Researcher: The target is an ImmA/IrrE family metallo-endopeptidase from Cyanophyceae, possibly a single domain of it, and the binder is an antibody Fv.

Target sequence: MEWQAQYFASCLLMPKHILEEKRYKYDLTNWKDLYKMKDEFGVTISNLVHRLKSLNWIVHDPNSKQIYLGEAVPSRKKE

Starting Fv: VH: EVQLQQSGTVLARPGASVKMSCEASGYTFTDFDIHWVKQRPGQGLEWIGAIDPSDGDTSYIQKFKGKAKLTAVTSTTSVYMELSSLTNEDSAVYYCTLGLEFQPLGYWGQGTLVTVSA VL: EIVLTQSPVTLSVTPGDSVSLSCRASRDLDKQLHWFQQTSHESPRLLIKYASTLESGIPSRFSGSGSGTDFTLSINSVETEDFGMYFCQQSEDYLVTFGGGTKLEIK

The two are predicted to dock like this:
Amino acid sequence: MEWQAQYFASCLLMPKHILEEKRYKYDLTNWKDLYKMKDEFGVTISNLVHRLKSLNWIVHDPNSKQIYLGEAVPSRKKE
Amino acid sequence: EVQLQQSGTVLARPGASVKMSCEASGYTFTDFDIHWVKQRPGQGLEWIGAIDPSDGDTSYIQKFKGKAKLTAVTSTTSVYMELSSLTNEDSAVYYCTLGLEFQPLGYWGQGTLVTVSA
Amino acid sequence: EIVLTQSPVTLSVTPGDSVSLSCRASRDLDKQLHWFQQTSHESPRLLIKYASTLESGIPSRFSGSGSGTDFTLSINSVETEDFGMYFCQQSEDYLVTFGGGTKLEIK
Repeated sequence: MEWQAQYFASCLLMPKHILEEKRYKYDLTNWKDLYKMKDEFGVTISNLVHRLKSLNWIVHDPNSKQIYLGEAVPSRKKE
Repeated sequence: EVQLQQSGTVLARPGASVKMSCEASGYTFTDFDIHWVKQRPGQGLEWIGAIDPSDGDTSYIQKFKGKAKLTAVTSTTSVYMELSSLTNEDSAVYYCTLGLEFQPLGYWGQGTLVTVSA
Repeated sequence: EIVLTQSPVTLSVTPGDSVSLSCRASRDLDKQLHWFQQTSHESPRLLIKYASTLESGIPSRFSGSGSGTDFTLSINSVETEDFGMYFCQQSEDYLVTFGGGTKLEIK
């Protein structure tokens, strides 16, 4: 119940469609850009990171600051 | 074992500059940011800024822009902080500490005491 | 900049008393709030992470609670080594901030 509510809230606050529309604005391997992105969506940094990982857009080991692009990440092209 | 070894006590005159060091060991140097924190005697902790040692990118709180400068040297796994135009208000202990985004600052150096007096 | 307001500024107690220290945030942190102890002449030590998780090696008399904007550090039966400064730190913003601290001193 608690997990399901958190998942649904994440999907409502950060719809995949909207994330895809804004993808081109951000370098998802750069923390400053992720903090800008979470501010645009009005969510916490933890909310954003978990959302992007669940979509397989990023891969991140919590014991390192390094972020890698995941297999499902959309192209950064505006067009 | 993670360790942050800071350079020794500095005695300085007003108007001078000081450069202090923080040598990291026991982890992959580029995996963590190094943060710097100021503490005046009997006072609280004041965050100065951080450096990403992988690319040298820095962030400072507004108060310390132009006052503090952070640099990193990967070959010696060391971070340096330079404080310029010293005043009595800069007399403090300065800590370096390890940081990861959305995590607590869990590993701290022993601190460097800076005393500014005429 | 996220402002963290700690209260009380000073708390005078006798060993064996139980106490609570407050940290209030200027915006929603979820659980991105951490507690540190600093005894004289030492670097700060992490006590509680993510509002309520006890750091390894920290005595169980320490506990944390809260989320959002209101957070509490509790010490059940204060011991003589507990006297010193306590700080909260937020990790919700890219720029880190600390609370002003609470001094726990012997009455």

What is the site like?

Modeller: Numbering runs sequentially along each chain, not by an antibody scheme. The target's helices present Trp31, Tyr35, Ile45 and Val49 together with Lys32 and Lys38, while loops supply Thr44 and the stretch from Asn63 to Gln66. Every structure and every effect on binding here is a computed prediction, not a measurement.

Researcher: Is there any binding benefit from VH Asp33 to Ser?

Modeller: No predicted benefit, and no harm. This CDR-H1 aspartate forms a salt bridge with target Lys65, which serine hardly reaches. VH Asp52 also pairs with that lysine and may cushion the loss. The starting design remains the parent, meaning the best so far, which only an improved variant replaces.

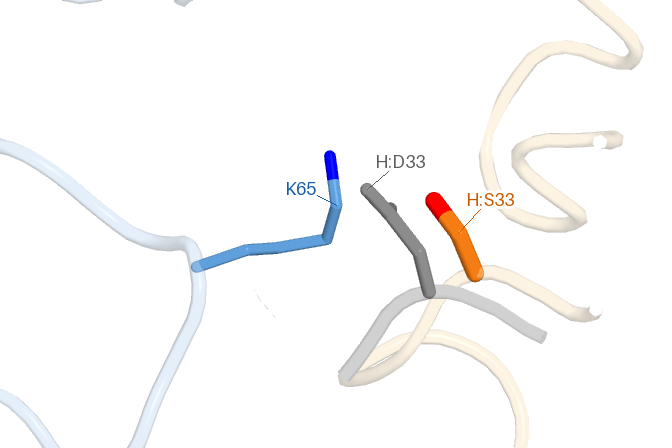
VH Asp33 to Ser beside target Lys65, with the old side chain gray, the new one orange and the target blue. In every panel, a dashed line is a polar contact in that particular model; some don't hold up in repeat predictions, and the text doesn't count them.

Researcher: How does VH Ser54 to Asp affect binding strength?

Modeller: Predicted strength is unaffected. The CDR-H2 serine has no lasting contact, and aspartate only grazes target Gln66. VH Phe102 also settles against target His60, with no evident benefit.

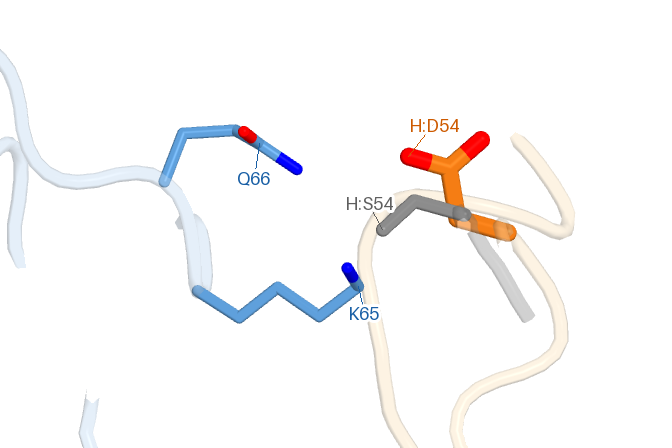
VH Ser54 to Asp, with target Lys65 and Gln66.

Researcher: Is the VL Glu92 to Thr variant a weaker or stronger partner?

Modeller: Weaker, by prediction. This CDR-L3 glutamate makes a salt bridge and a backbone hydrogen bond with target Lys38, rests against Thr44 and hydrogen-bonds to the backbone of Ile45. Threonine is probably too short for that work and lacks the charge, but the variant's pose is too uncertain to describe.

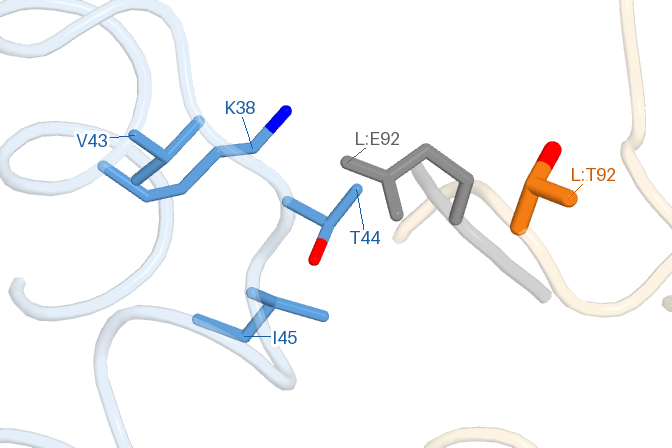
VL Glu92 to Thr, with target Lys38, Thr44 and Ile45.

Researcher: Briefly, what is the expected effect of VH Asp31 to Met?

Modeller: It is expected to have none. This CDR-H1 position hydrogen-bonds to target Lys65 from main chain to main chain, which methionine does too.

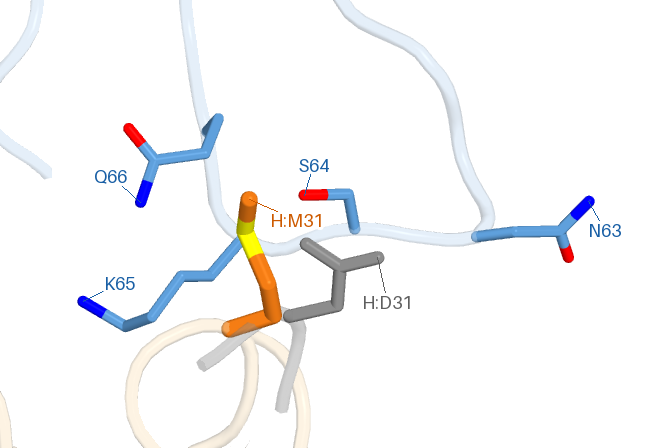
VH Asp31 to Met, with target Asn63 through Gln66.

Researcher: How should VH Leu100 to Asp bind relative to the parent?

Modeller: It is predicted to be comparable. In CDR-H3, leucine lies against target Asn63, Ser64 and Lys65, whereas aspartate keeps only Lys65. That lysine loses its bonds to VH Asp31, Asp33 and Asp52, and VL Asp93 nears the like-charged target Asp39. A new hydrogen bond from the VL Ser91 backbone to target Tyr35 may compensate, though the contacts don't fully explain the even result.

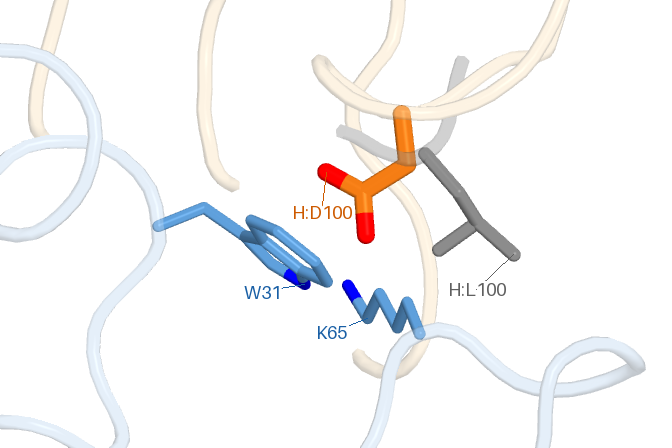
VH Leu100 to Asp, with the old binder laid onto the new pose beside target Trp31 and Lys65.

Researcher: Would VH Glu101 to Gly be a gain or a loss?

Modeller: A large predicted gain. The CDR-H3 glutamate hydrogen-bonds to target Trp31 and presses against both Trp31 and Tyr35, while glycine merely brushes them and Lys65. VL Tyr94 now reaches target Trp31, and target Tyr35 bonds to the backbone of VL Ser91 instead of VH Phe102. Removing a charge from between aromatic rings plausibly avoids the cost of stripping away its water and lets CDR-L3 approach. This variant becomes the parent.

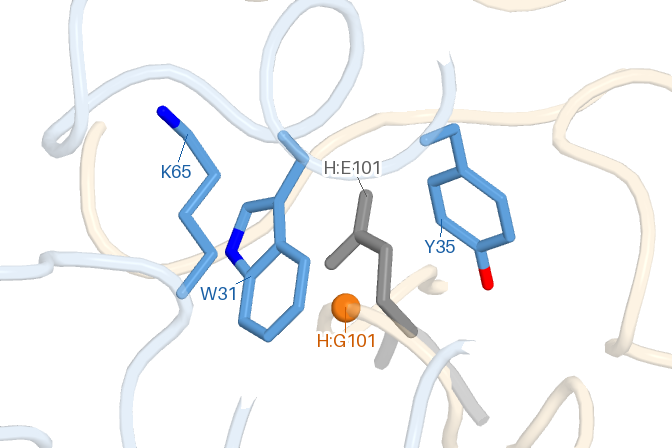
VH Glu101 to Gly, with target Trp31, Tyr35 and Lys65.

Researcher: Any benefit from VH Asp57 to Trp together with VH Phe102 to Trp?

Modeller: None. The pair is a predicted liability. In CDR-H2, Trp57 trades a salt bridge with target Lys32 for packing. In CDR-H3, Trp102 keeps phenylalanine's contacts with target Trp31, Ile45 and Val49 and adds Ser46 and His60. Among other shifts, VH Asp52 picks up target Lys32, but VH Thr30 and Asp31 let go of target Gln66 and Ser64, respectively. More packing need not mean a better fit, and neither mutation can be blamed alone.

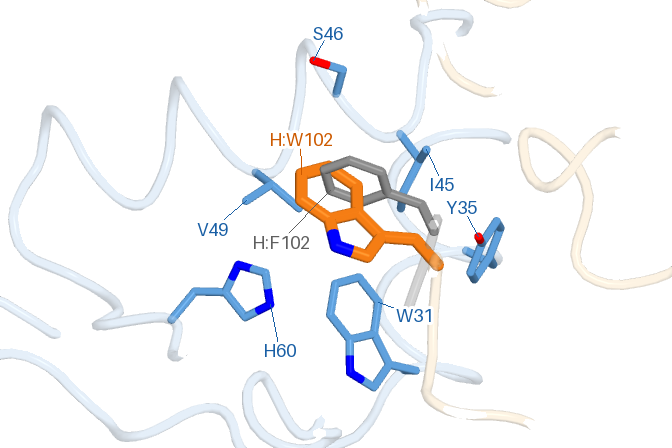
VH Phe102 to Trp, with target Trp31, Ile45, Ser46, Val49 and His60.

Researcher: What is the impact of VH Ser54 to Glu?

Modeller: Computed binding strength is unchanged. Serine skims target Lys65, and the longer glutamate hydrogen-bonds to Gln66. That bond may be worth little more than the bonds to water it replaces.

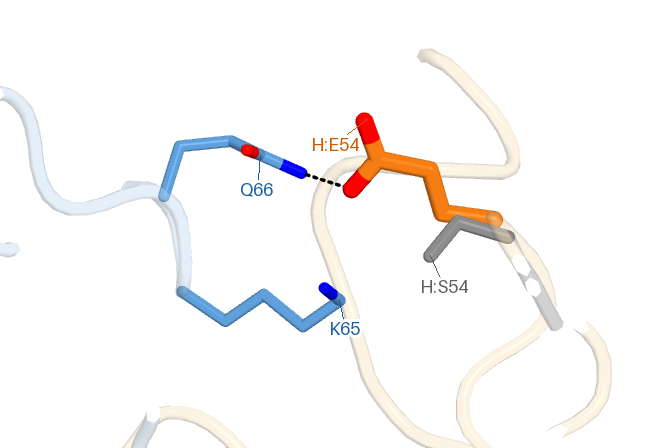
VH Ser54 to Glu, with target Lys65 and Gln66.

Researcher: Does VL Tyr94 to Phe make a weaker or stronger partner?

Modeller: Apparently neither, as modelled. Either ring at this CDR-L3 position sits against target Trp31, Lys32 and Tyr35, so the hydroxyl seems dispensable.

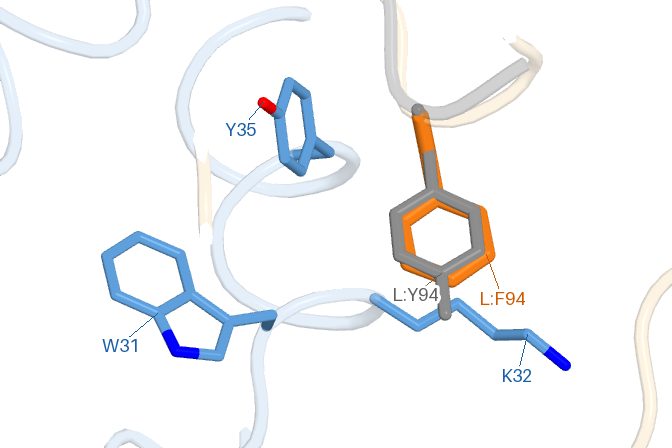
VL Tyr94 to Phe, with target Trp31, Lys32 and Tyr35.

Researcher: What should I expect from VL Asp93 to His?

Modeller: It is expected to diminish binding. Both residues make only glancing contact from CDR-L3 with target Tyr35. VL Arg27 is also no longer near the like-charged target Lys38, which ought to help, so the contacts don't explain the drop. Losing a negative charge near a lysine-rich surface is one possibility.

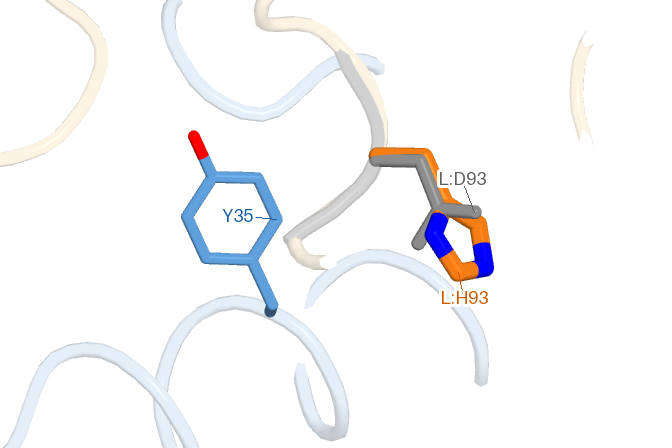
VL Asp93 to His, with target Tyr35.

Researcher: Where does VH Phe102 to Tyr stand relative to the parent?

Modeller: Likely comparable, by prediction. Tyrosine covers the same hydrophobic patch of target Trp31, Ile45 and Val49. It also reaches Ser46, apparently to no advantage.

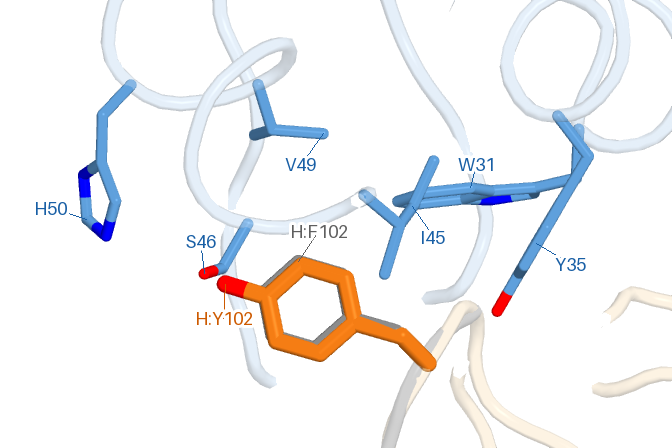
VH Phe102 to Tyr, with target Trp31, Ile45, Ser46 and Val49.

Researcher: Is VH Leu100 to Gly a gain or a loss?

Modeller: A predicted gain. Glycine gives up leucine's packing along target Asn63 to Lys65, retaining only a faint touch on Lys65. VH Phe32 takes over against target Asn63 and Ser64, and VH Gln103 hydrogen-bonds to that serine's backbone, although VH Asp31 loses its own bond to it. Since aspartate here is neutral in the earlier parent, the benefit may come from the room or flexibility peculiar to glycine. This variant, carrying both glycines, becomes the parent.

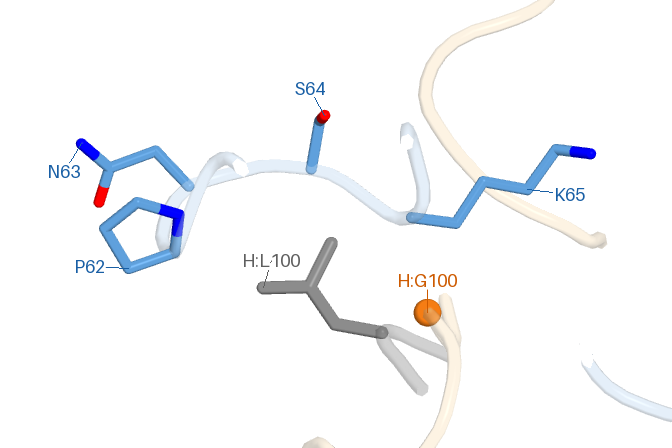
VH Leu100 to Gly, with target Pro62 through Lys65.

Researcher: Is there any benefit from VL Asp28 to Gly plus VL Asp93 to Glu?

Modeller: Neither benefit nor harm is predicted. In CDR-L1, Gly28 drops a marginal contact with target Thr44, while VL Glu93 keeps the negative charge and brushes target Lys38 as well as Tyr35. The VH Asp31 backbone gains a bond to target Ser64, and VL Glu92 stops packing against target Ile45. The mutations could each be neutral or could cancel.

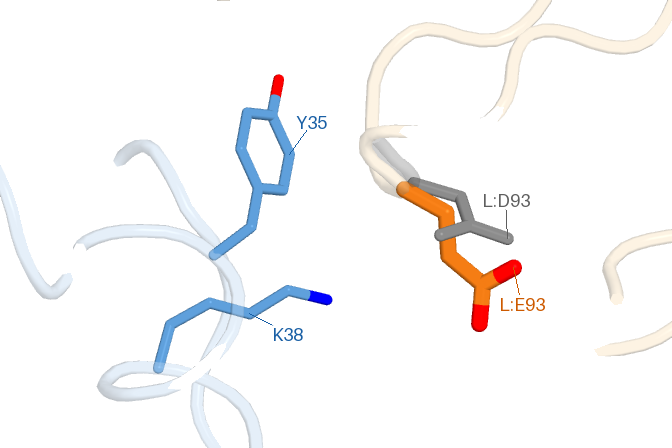
VL Asp93 to Glu, with target Tyr35 and Lys38.

Researcher: What do VH Asp31 to Asn and VH Ser54 to Glu together do to binding strength?

Modeller: Modelled strength is unaffected. Asparagine preserves the packing against target Ser64 and the main-chain bond with Lys65. Glutamate again swaps a light touch on target Lys65 for a hydrogen bond to Gln66.

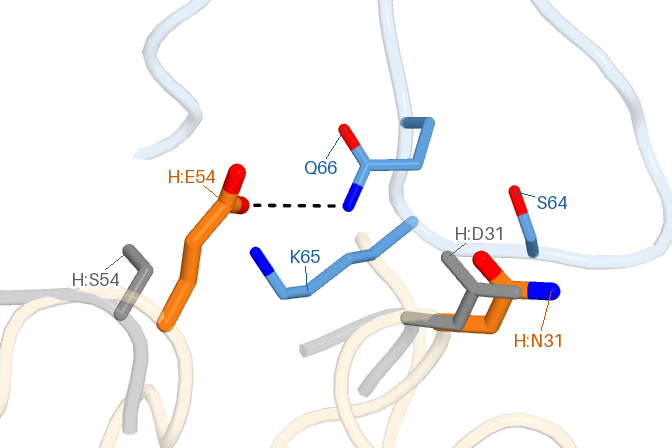
VH Asp31 to Asn and VH Ser54 to Glu, with target Ser64, Lys65 and Gln66.

Researcher: Is the VL Tyr94 to Ser variant weaker or stronger?

Modeller: Neither, according to the prediction. Serine loses the ring's contacts with target Trp31 and Lys32 but stays against Tyr35. The VH Gly101 backbone gains a hydrogen bond to that tyrosine, perhaps offsetting the lost packing.

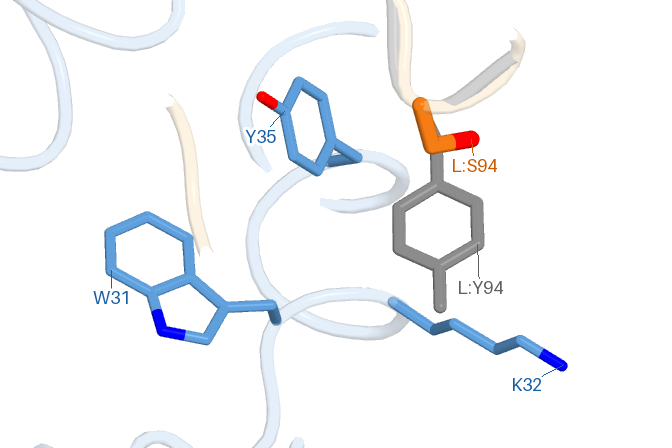
VL Tyr94 to Ser, with target Trp31, Lys32 and Tyr35.

Researcher: What is the expected effect of VH Asp31 to Asn alone?

Modeller: No effect is expected. The contacts with target Ser64 and the Lys65 backbone persist. As with methionine, this suggests the position needs no charge.

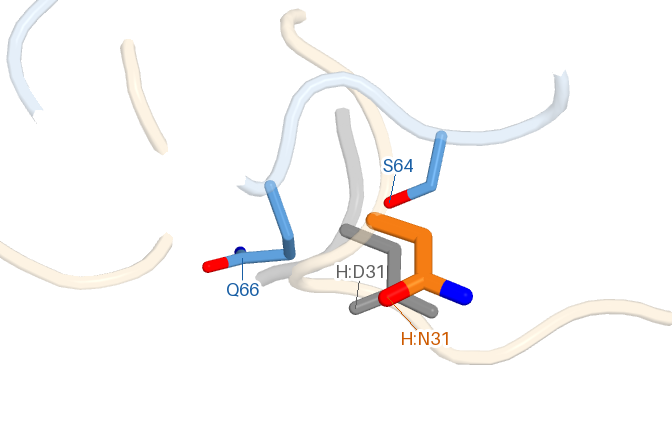
VH Asp31 to Asn, with target Ser64 and Gln66.

Researcher: How does VL Glu92 to Met compare with the parent?

Modeller: Predicted binding is severely impaired. Methionine keeps the backbone bond to target Lys38 and the packing against Thr44, but loses the salt bridge and both the packing and the hydrogen bond at Ile45. VL Gln32 also leaves target Ile45, and target Ser64 bonds to VH Asp31 instead of VH Gln103. With threonine also unfavorable, the carboxylate looks decisive, since length alone doesn't replace it.

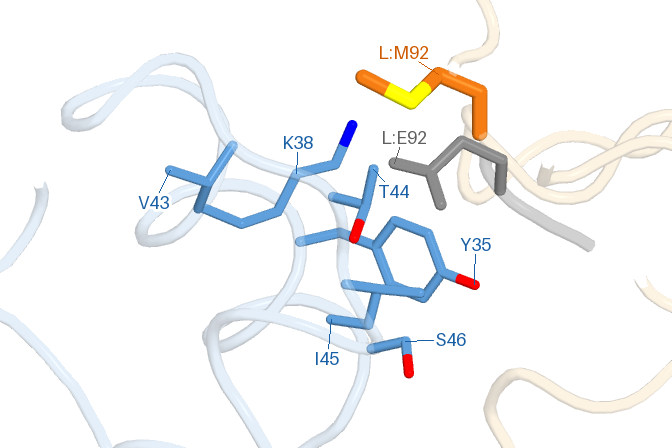
VL Glu92 to Met, with target Lys38, Thr44 and Ile45.

Researcher: Would VH Ser59 to Thr with VH Pro104 to Leu be a gain or a loss?

Modeller: A computed gain. Threonine in CDR-H2 keeps serine's hydrogen bond to target Lys32, and neither proline nor leucine in CDR-H3 makes sustained target contact. Elsewhere, VH Gly101 forms a main-chain bond with target Ser64, VH Gln103 moves from that serine onto target Tyr35, and VH Asp31 bonds to target Gln66, while VL Glu92 loses its packing against target Ile45. Replacing the rigid proline may let CDR-H3 resettle, but the two contributions can't be separated. Both mutations are kept.

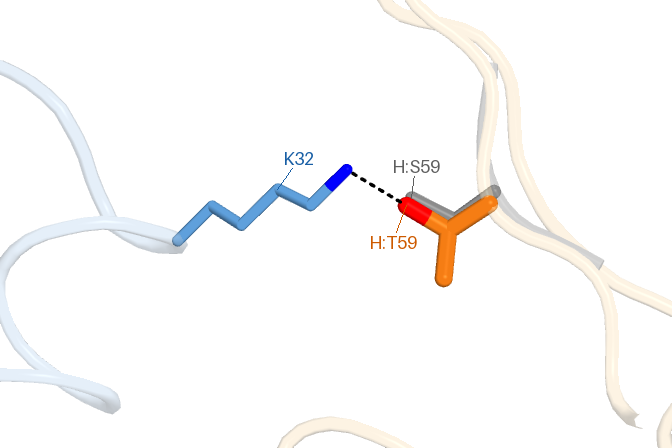
VH Ser59 to Thr, with target Lys32.

Researcher: Which design is best overall?

Modeller: The one combining VH Ser59 to Thr, Leu100 to Gly, Glu101 to Gly and Pro104 to Leu, with VL unchanged. It is predicted to bind far better than the start, and its interface is modelled with confidence.

Its sequence is: VH: EVQLQQSGTVLARPGASVKMSCEASGYTFTDFDIHWVKQRPGQGLEWIGAIDPSDGDTTYIQKFKGKAKLTAVTSTTSVYMELSSLTNEDSAVYYCTLGGGFQLLGYWGQGTLVTVSA VL: EIVLTQSPVTLSVTPGDSVSLSCRASRDLDKQLHWFQQTSHESPRLLIKYASTLESGIPSRFSGSGSGTDFTLSINSVETEDFGMYFCQQSEDYLVTFGGGTKLEIK

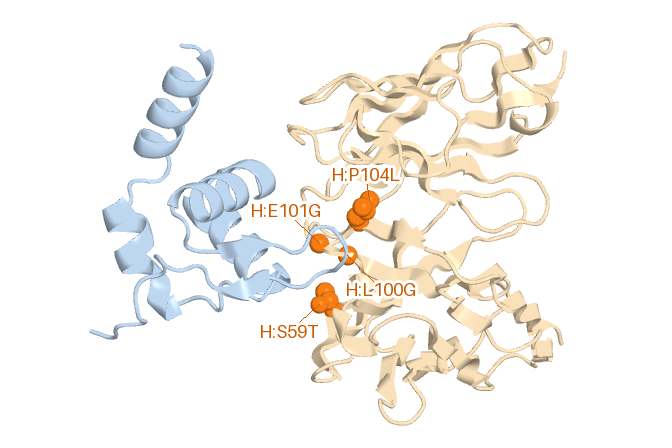
The final complex, with the target pale blue, the binder pale orange and the side chains that differ from the start as orange spheres.

Researcher: What does this target want from a binder?

Modeller: The predictions favor glutamate at VL 92, linking target Lys38 to the Ile45 backbone, and glycines at VH 100 and 101, which seem to let neighboring residues close in on target Trp31, Tyr35 and the Ser64 loop. Phenylalanine or tyrosine at VH 102 suits the hydrophobic patch, and VH Thr59 and Leu104 are favored as a pair. VH Asp33 and Asp52 meet target Lys65, and VH Asp57 meets target Lys32, although the salt bridge from VH Asp33 appears dispensable.

VH 31, VH 54 and VL 94 tolerate the mutations tried without improving. The predictions argue against threonine or methionine at VL 92, histidine in place of the acid at VL 93, and paired tryptophans at VH 57 and 102. Overall, they favor a well-placed acid and a lean CDR-H3 over added bulk.